# Tuning a nanobody against a DinB-like protein

The starting design is a nanobody that sits against a largely helical face of its target, a DinB-like domain-containing protein from Macrococcus.

Target: MNNQYPIGQYEVPTNISNSDVSRWIADITSFPDQLKSILQNISDDQLSNQYREGSWDVRTLVHHMADSHLYGYQRTKLILTEDNPPVSTYKENEWVFLEDSKNDIEDSIQLITGVHNRWASILVNLSEPDLNRTMQHPDNGIVPLKQMLSLYAWHGKHHLEHIKIALS

Starting nanobody: QVQLQESGGGLVQAGGSLRLSCAASGFTSPIEFMGWYRQAPGKEREFVAAILSRGFTGYADSVKGRFTISRDNAKNTVYLQMNSLKPEDTAVYYCAALARVDNRLRFYWGQGTQVTVSS

Folding the sequences together gives this model.
Amino acid sequence: MNNQYPIGQYEVPTNISNSDVSRWIADITSFPDQLKSILQNISDDQLSNQYREGSWDVRTLVHHMADSHLYGYQRTKLILTEDNPPVSTYKENEWVFLEDSKNDIEDSIQLITGVHNRWASILVNLSEPDLNRTMQHPDNGIVPLKQMLSLYAWHGKHHLEHIKIALS
Amino acid sequence: QVQLQESGGGLVQAGGSLRLSCAASGFTSPIEFMGWYRQAPGKEREFVAAILSRGFTGYADSVKGRFTISRDNAKNTVYLQMNSLKPEDTAVYYCAALARVDNRLRFYWGQGTQVTVSS
């Protein structure tokens, strides 16, 4: 059992079909409801549960997903409105120690819900030319939108599994 | 007011077929996305198939080649044709839709229909 990578590490897809993209869009679109379902009866004490020794706890995971998926949403808009725009990264391991990561999770659940609703509006109407537009990533180089969608579909499922493990 | 109603579930022998239907009612705007998810006992709800407003379809790897999603836009109904059914396809199947209600894009779920595949 690998609790660090419960659905495996992210792997860059080599052959992206329309079926793959539709699946990733469905994953991204349904993510807020899946998160809320997993969290619906959580007690305050359970927010401190970890999915493995030394890992982030449930509280941190929820705030992290809000931060991360805001980036994914913003990158989607940059890709569609600019020509191969540069994007930034962020230090997630430092962000989780900021004061807002100590808050209750409700604000981040609302942020995730709002971000994903707006994100879904864009994603369900993308054309094939849209999906081939790119961003310039500092570590990964030129990344097509369809490839970026695979990352965020995986990222949501990856951390949902962390939360499930922490609550089991 | 808004409803997704699944039908067509039941008991079938391995190798058999079922056709699920999901009728959407009470939606006043075009439905952007319709799809199917399933939840087996003791497991989390998982993606099965989706069809987007532009007609793109997507399938989970476990059902590719056996299941076909289709949509009748005039009836606001989505179908899932399930062929070559296996015992591991046993689950409650949920219809899902992404639609704008009260100027807000939201994800809606049906109540589910049981599919049981006996060996």

Every structure and every effect on binding here is computed, not measured. Numbering is sequential along each chain and follows no antibody scheme.

The nanobody's CDR2 loop meets target Ser19, Ser22, Ile25, Val124 and Asn125. CDR1 touches target Ala26 and Val124, while CDR3 covers target Thr29, Ser30, Asn117, Ala120 and Ser121. The framework also contributes, including a salt bridge from Lys64 to target Asp20 and a hydrogen bond from Trp109 to target Asp33. Each trial mutates the running best nanobody, and only improvements are carried forward.

## Trial 1: Ala50Trp + Arg54Tyr

Predicted affinity following Ala50Trp + Arg54Tyr turns out far lower. In CDR2, Ala50 grazes target Ala26, and Arg54 hydrogen-bonds to the backbone of target Asn125. The mutant cannot be placed reliably. Tryptophan may crowd the helix, but neither mutation can be blamed alone.

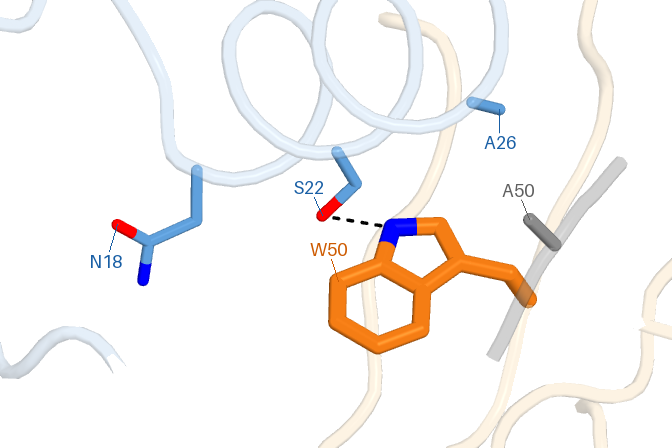
Ala50Trp near target Asn18, Ser22 and Ala26, with the old side chain gray, the new one orange and target residues blue. Here and below, any dashes link polar atoms that lie close in one sampled model; the text follows the consensus of the predictions, so the two can differ.

## Trial 2: Glu32Leu

Once Glu32Leu is introduced, the modelled interaction strengthens. Both versions of this CDR1 residue rest against target Val124, but leucine probably suits that nonpolar neighbor better than a carboxylate, which prefers water. The mutation is kept.

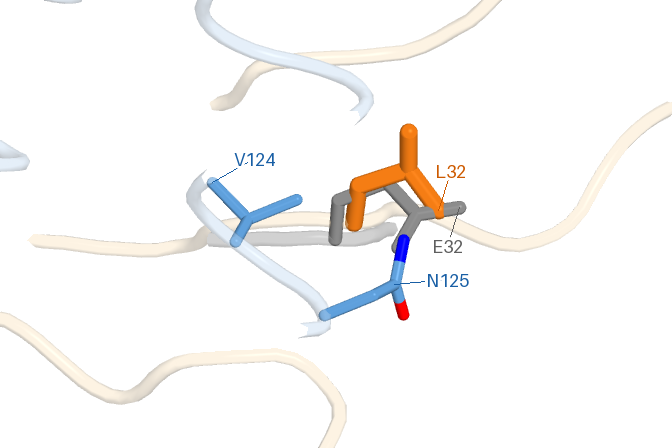
Glu32Leu beside target Val124 and Asn125.

## Trial 3: Ser53Ile

When Ser53Ile enters the running best, predicted binding declines. Ser53, in CDR2, hydrogen-bonds to target Asn125 and the backbone of target Val124. Isoleucine has no hydroxyl and only brushes them, and the binder's Lys64 also loses its salt bridge.

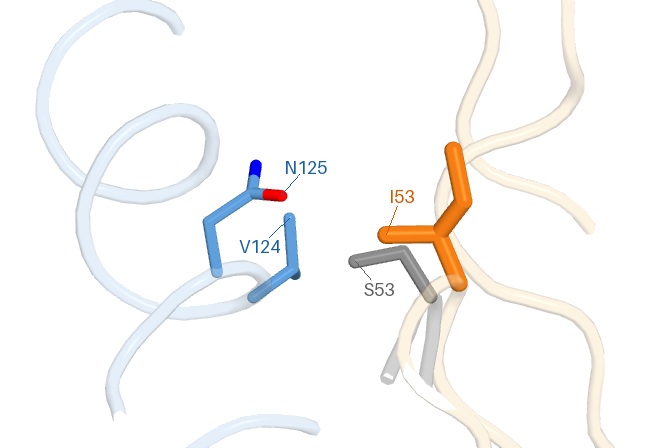
Ser53Ile beside target Val124 and Asn125.

## Trial 4: Leu52Gly

The Leu52Gly variant's predicted grip is far looser than before. Leu52, in CDR2, lies against target Ser22 and Ile25, and with glycine no dependable pose emerges. Removing the side chain probably leaves a gap and makes the loop floppier.

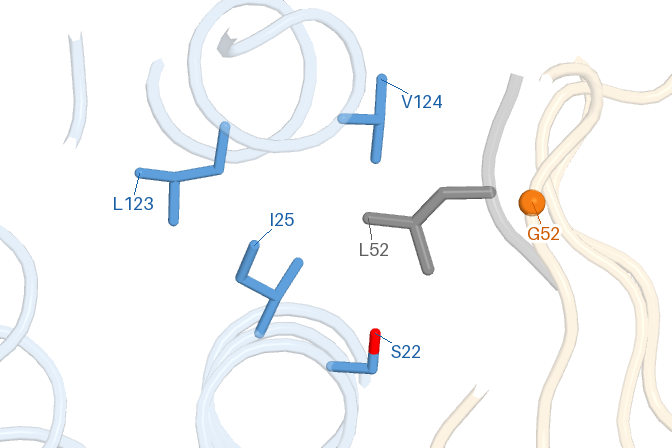
Leu52Gly with target Ser22, Ile25, Leu123 and Val124.

## Trial 5: Ser53Trp

Computed affinity following Ser53Trp turns out lower. Serine's hydrogen bonds to target Val124 and Asn125 vanish, and tryptophan finds no lasting contact, although binder Phe56 now touches target Asn18. As with isoleucine, the likely cost is the loss of a small, well-placed hydroxyl.

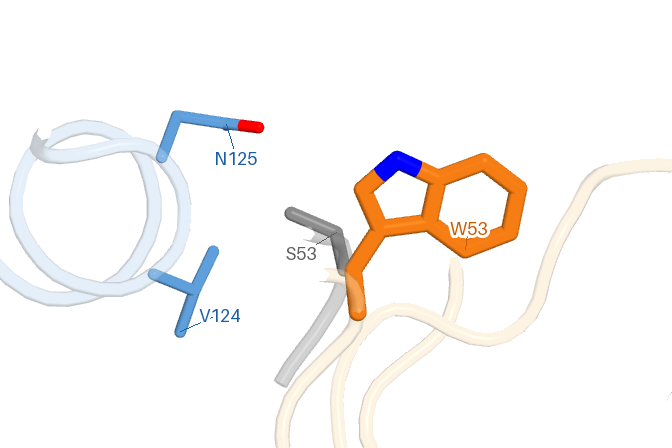
Ser53Trp beside target Val124 and Asn125.

## Trial 6: Thr57Asn + Tyr59Lys

Once Thr57Asn + Tyr59Lys is introduced, the predicted interaction weakens sharply. The backbones of Thr57 and Tyr59, in CDR2, hydrogen-bond to target Ser22 and Ser19 respectively, and neither replacement holds a contact. Binder Phe56 reaches target Asn18, but bonds from Ser53, Lys64 and Trp109 to the target disappear, suggesting that the whole nanobody shifts.

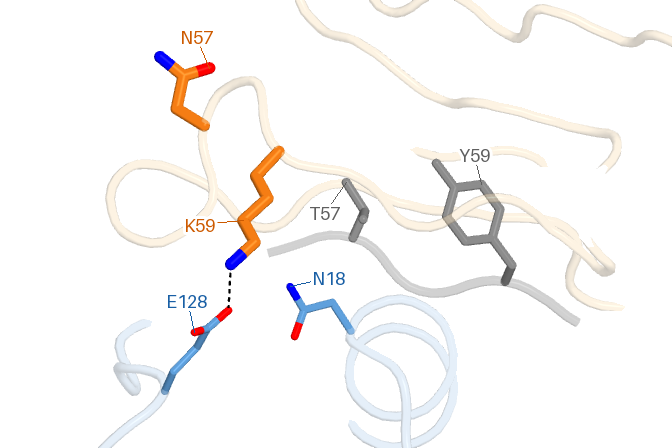
Thr57Asn + Tyr59Lys with target Asn18 and Glu128, the old binder overlaid on the new pose.

## Trial 7: Thr57Asn

When Thr57Asn alone enters the running best, modelled binding declines. The backbone hydrogen bond to target Ser22 gives way to glancing contacts with target Asn18, Ser19 and Ser22. Threonine's particular shape and hydroxyl may help position that backbone. The milder loss suggests that Tyr59Lys adds damage in trial 6.

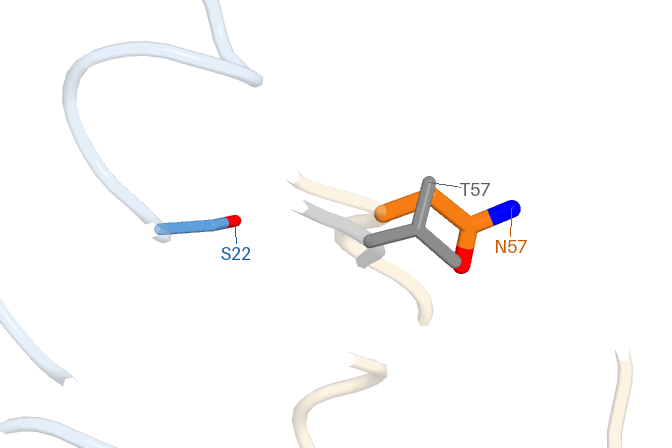
Thr57Asn beside target Ser22.

## Trial 8: Gly58Ser

The Gly58Ser variant's computed grip is much looser. Gly58, in CDR2, only skims target Ser19, Ser22 and Arg23, yet the serine variant has no trustworthy pose. There may be no room for a side chain, or the backbone may need a conformation that favors glycine.

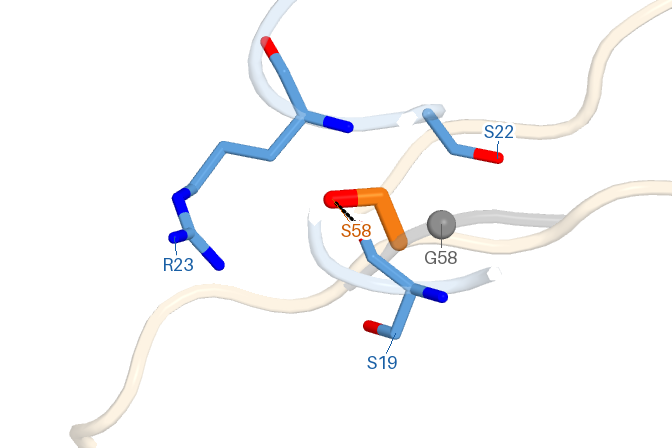
Gly58Ser with target Ser19, Ser22 and Arg23.

## Trial 9: Ser53Gly + Arg54Tyr

Expected affinity following Ser53Gly + Arg54Tyr is far lower. Glycine gives up serine's hydrogen bonds to target Val124 and Asn125, while tyrosine still leans on Asn125 but lacks arginine's bond to its backbone. Binder Lys64 loses its salt bridge as Phe56 meets target Asn18. The lost polar contacts plausibly explain the drop, though each mutation's share is unknown.

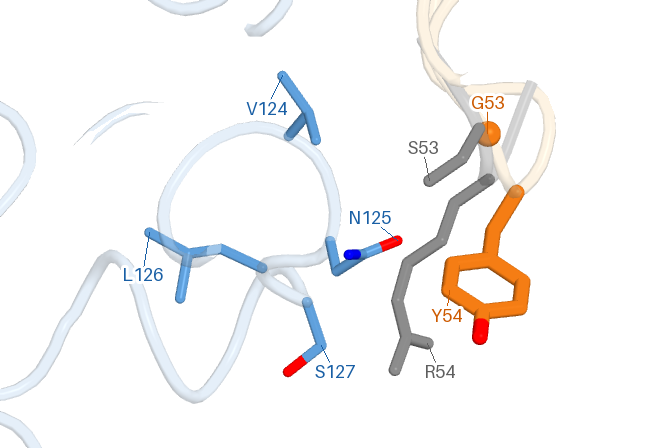
Ser53Gly + Arg54Tyr with target Val124, Asn125, Leu126 and Ser127.

## Trial 10: Leu98Glu

Once Leu98Glu is introduced, the modelled interaction weakens greatly. Leu98, in CDR3, sits against target Thr29, and the mutant's placement is uncertain. Glutamate probably pays for burying a charge where a hydrocarbon fits.

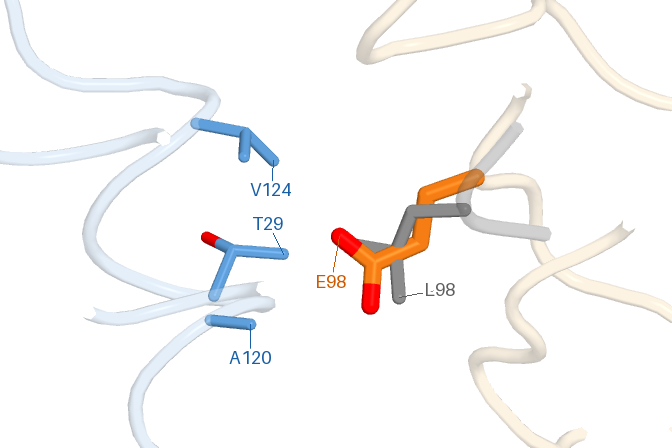
Leu98Glu with target Thr29, Ala120 and Val124.

## Trial 11: Leu52Tyr + Ser53Gln

When Leu52Tyr + Ser53Gln enters the running best, predicted binding declines steeply. Tyrosine keeps leucine's contacts with target Ser22 and Ile25, adds Val124 and hydrogen-bonds to the Ser22 backbone. Glutamine, however, loses serine's contacts, and binder Thr57, Lys64 and Trp109 lose their bonds too. A residue can gain contacts while the interface as a whole suffers.

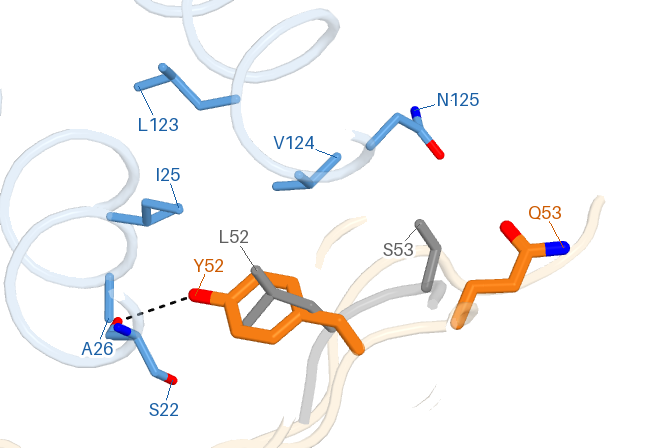
Leu52Tyr + Ser53Gln with target Ser22, Ile25, Val124 and Asn125.

## Trial 12: Tyr59Asp

The Tyr59Asp variant's predicted grip is looser than before. Aspartate keeps the backbone hydrogen bond to target Ser19 and adds a side-chain bond there, but binder Lys64 and Trp109 lose their bonds to target Asp20 and Asp33. A negative charge near Asp20 may be unwelcome.

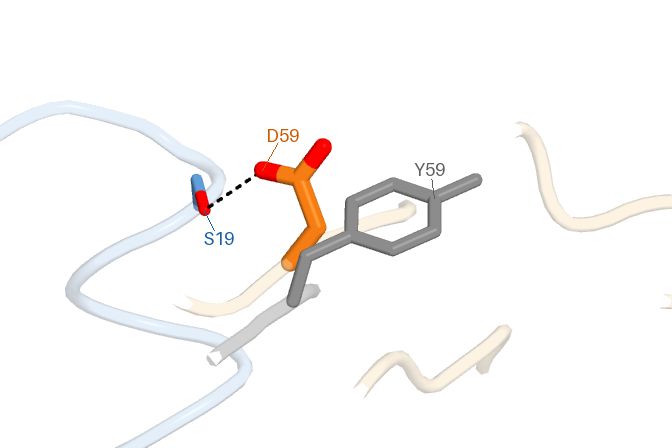
Tyr59Asp beside target Ser19.

## Trial 13: Arg54Asn + Arg106Tyr

Computed affinity following Arg54Asn + Arg106Tyr turns out higher. Where Arg54 engages only target Asn125, Asn54 nestles against target Val124 and Asn125, bonds backbone to backbone with Val124, and hydrogen-bonds to the backbone of target Leu126. Binder Phe56 gains contact with target Asn18, while Leu105 leaves target Ser121.

Position 106, in CDR3, has no stable contact before or after. The short amide at 54 is therefore the likelier contributor, but the trial does not separate them. Both are kept.

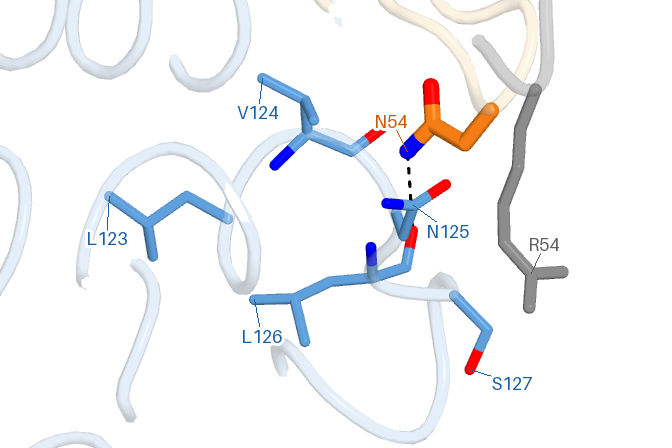
Arg54Asn with target Val124, Asn125 and Leu126.

## Trial 14: Leu52Ala + Gly58Ser

Once Leu52Ala + Gly58Ser is introduced, the predicted interaction weakens drastically, leaving no reliable pose. Alanine shortens the side chain covering target Ser22, Ile25 and Val124, while serine again replaces the glycine beside target Ser19, Ser22 and Arg23. Gly58Ser alone is very damaging in trial 8, so this says little about alanine.

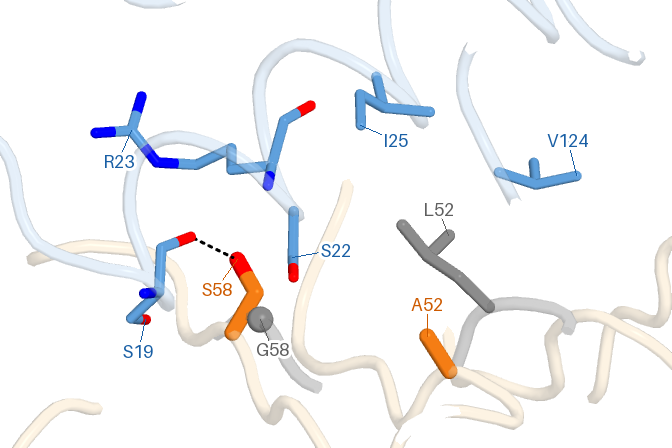
Leu52Ala + Gly58Ser with target Ser19, Ser22, Arg23, Ile25 and Val124.

## Trial 15: Thr57Ile + Phe107Asn

When Thr57Ile + Phe107Asn enters the running best, modelled binding declines severely. Isoleucine, though branched like threonine, loses the backbone hydrogen bond to target Ser22. In CDR3, Phe107 spreads over target Thr29, Ser30 and Asp33, whereas the smaller asparagine makes only faint contact. Either loss could matter, and scattered new contacts elsewhere do not compensate.

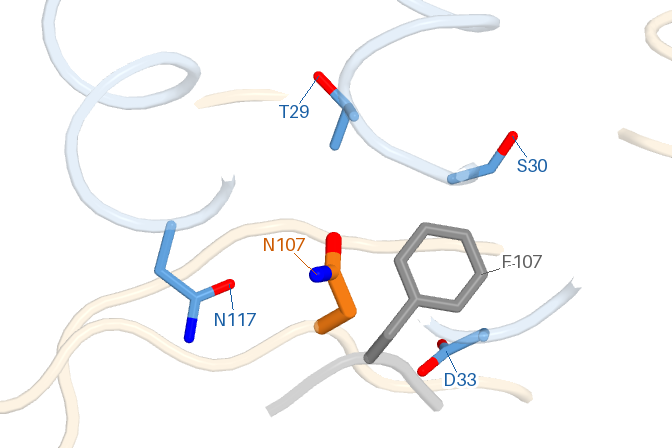
Phe107Asn with target Thr29, Ser30, Asp33 and Asn117.

## Trial 16: Phe107Tyr

The Phe107Tyr variant's expected grip is about as tight as before. Both rings cover target Thr29, Ser30 and Asp33, and the extra hydroxyl appears to add little. The running best keeps phenylalanine.

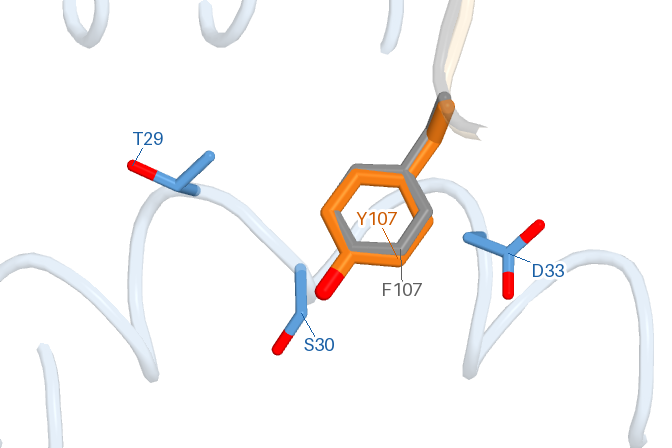
Phe107Tyr with target Thr29, Ser30 and Asp33.

## Trial 17: Phe56Met

Predicted affinity following Phe56Met turns out higher. Phe56, in CDR2, touches only target Asn18, whereas methionine also reaches target Val21 and Leu131. Its flexible chain probably fits this nonpolar patch better than a rigid ring. The mutation is kept.

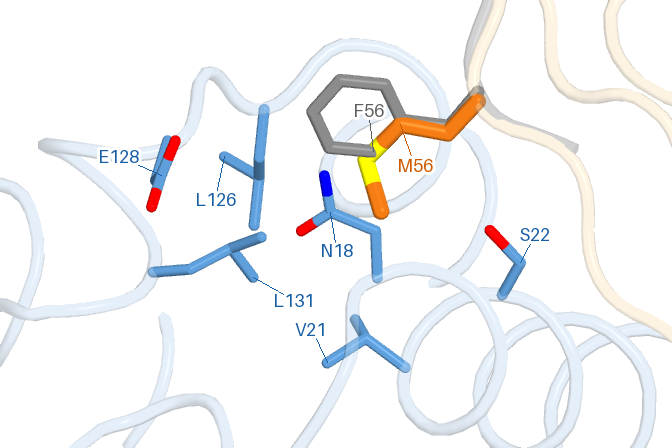
Phe56Met with target Asn18, Val21 and Leu131.

## The final design and the target's preferences

The overall best is Glu32Leu + Arg54Asn + Phe56Met + Arg106Tyr. It has a confidently modelled interface and is predicted to bind far better than the starting design.

Final nanobody: QVQLQESGGGLVQAGGSLRLSCAASGFTSPILFMGWYRQAPGKEREFVAAILSNGMTGYADSVKGRFTISRDNAKNTVYLQMNSLKPEDTAVYYCAALARVDNRLYFYWGQGTQVTVSS

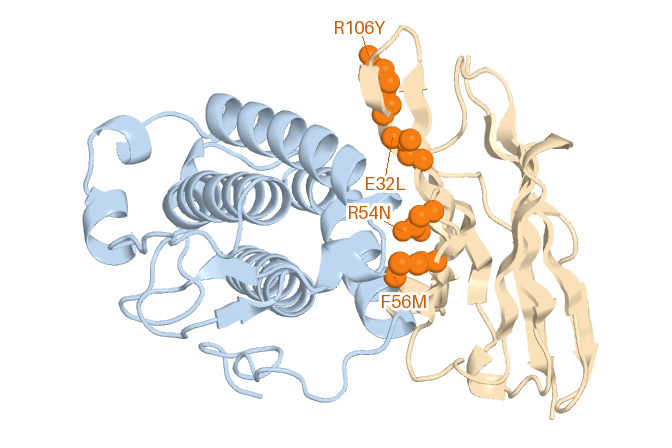
The final complex, with the target pale blue, the binder pale orange and the side chains changed from the start as orange spheres.

The predictions favor nonpolar binder side chains at several sites: leucine at 32 against target Val124, at 52 against target Ile25 and at 98 against target Thr29, plus methionine at 56 against target Val21 and Leu131. Either phenylalanine or tyrosine serves at 107.

CDR2 carries much of the interface. Here the predictions favor small polar Ser53 and Asn54 (the latter tested only alongside Tyr106) facing target Val124 to Leu126, and an intact Thr57, Gly58 and Tyr59 along target Ser19 and Ser22. In the framework, Trp109 keeps its bond to target Asp33. The Lys64 salt bridge, lost in many poorer variants, is also absent from the final design and so appears dispensable.

The predictions argue against bulk at 53, removal of the side chain at 52, even a small side chain at 58, and negative charge at 59 or 98.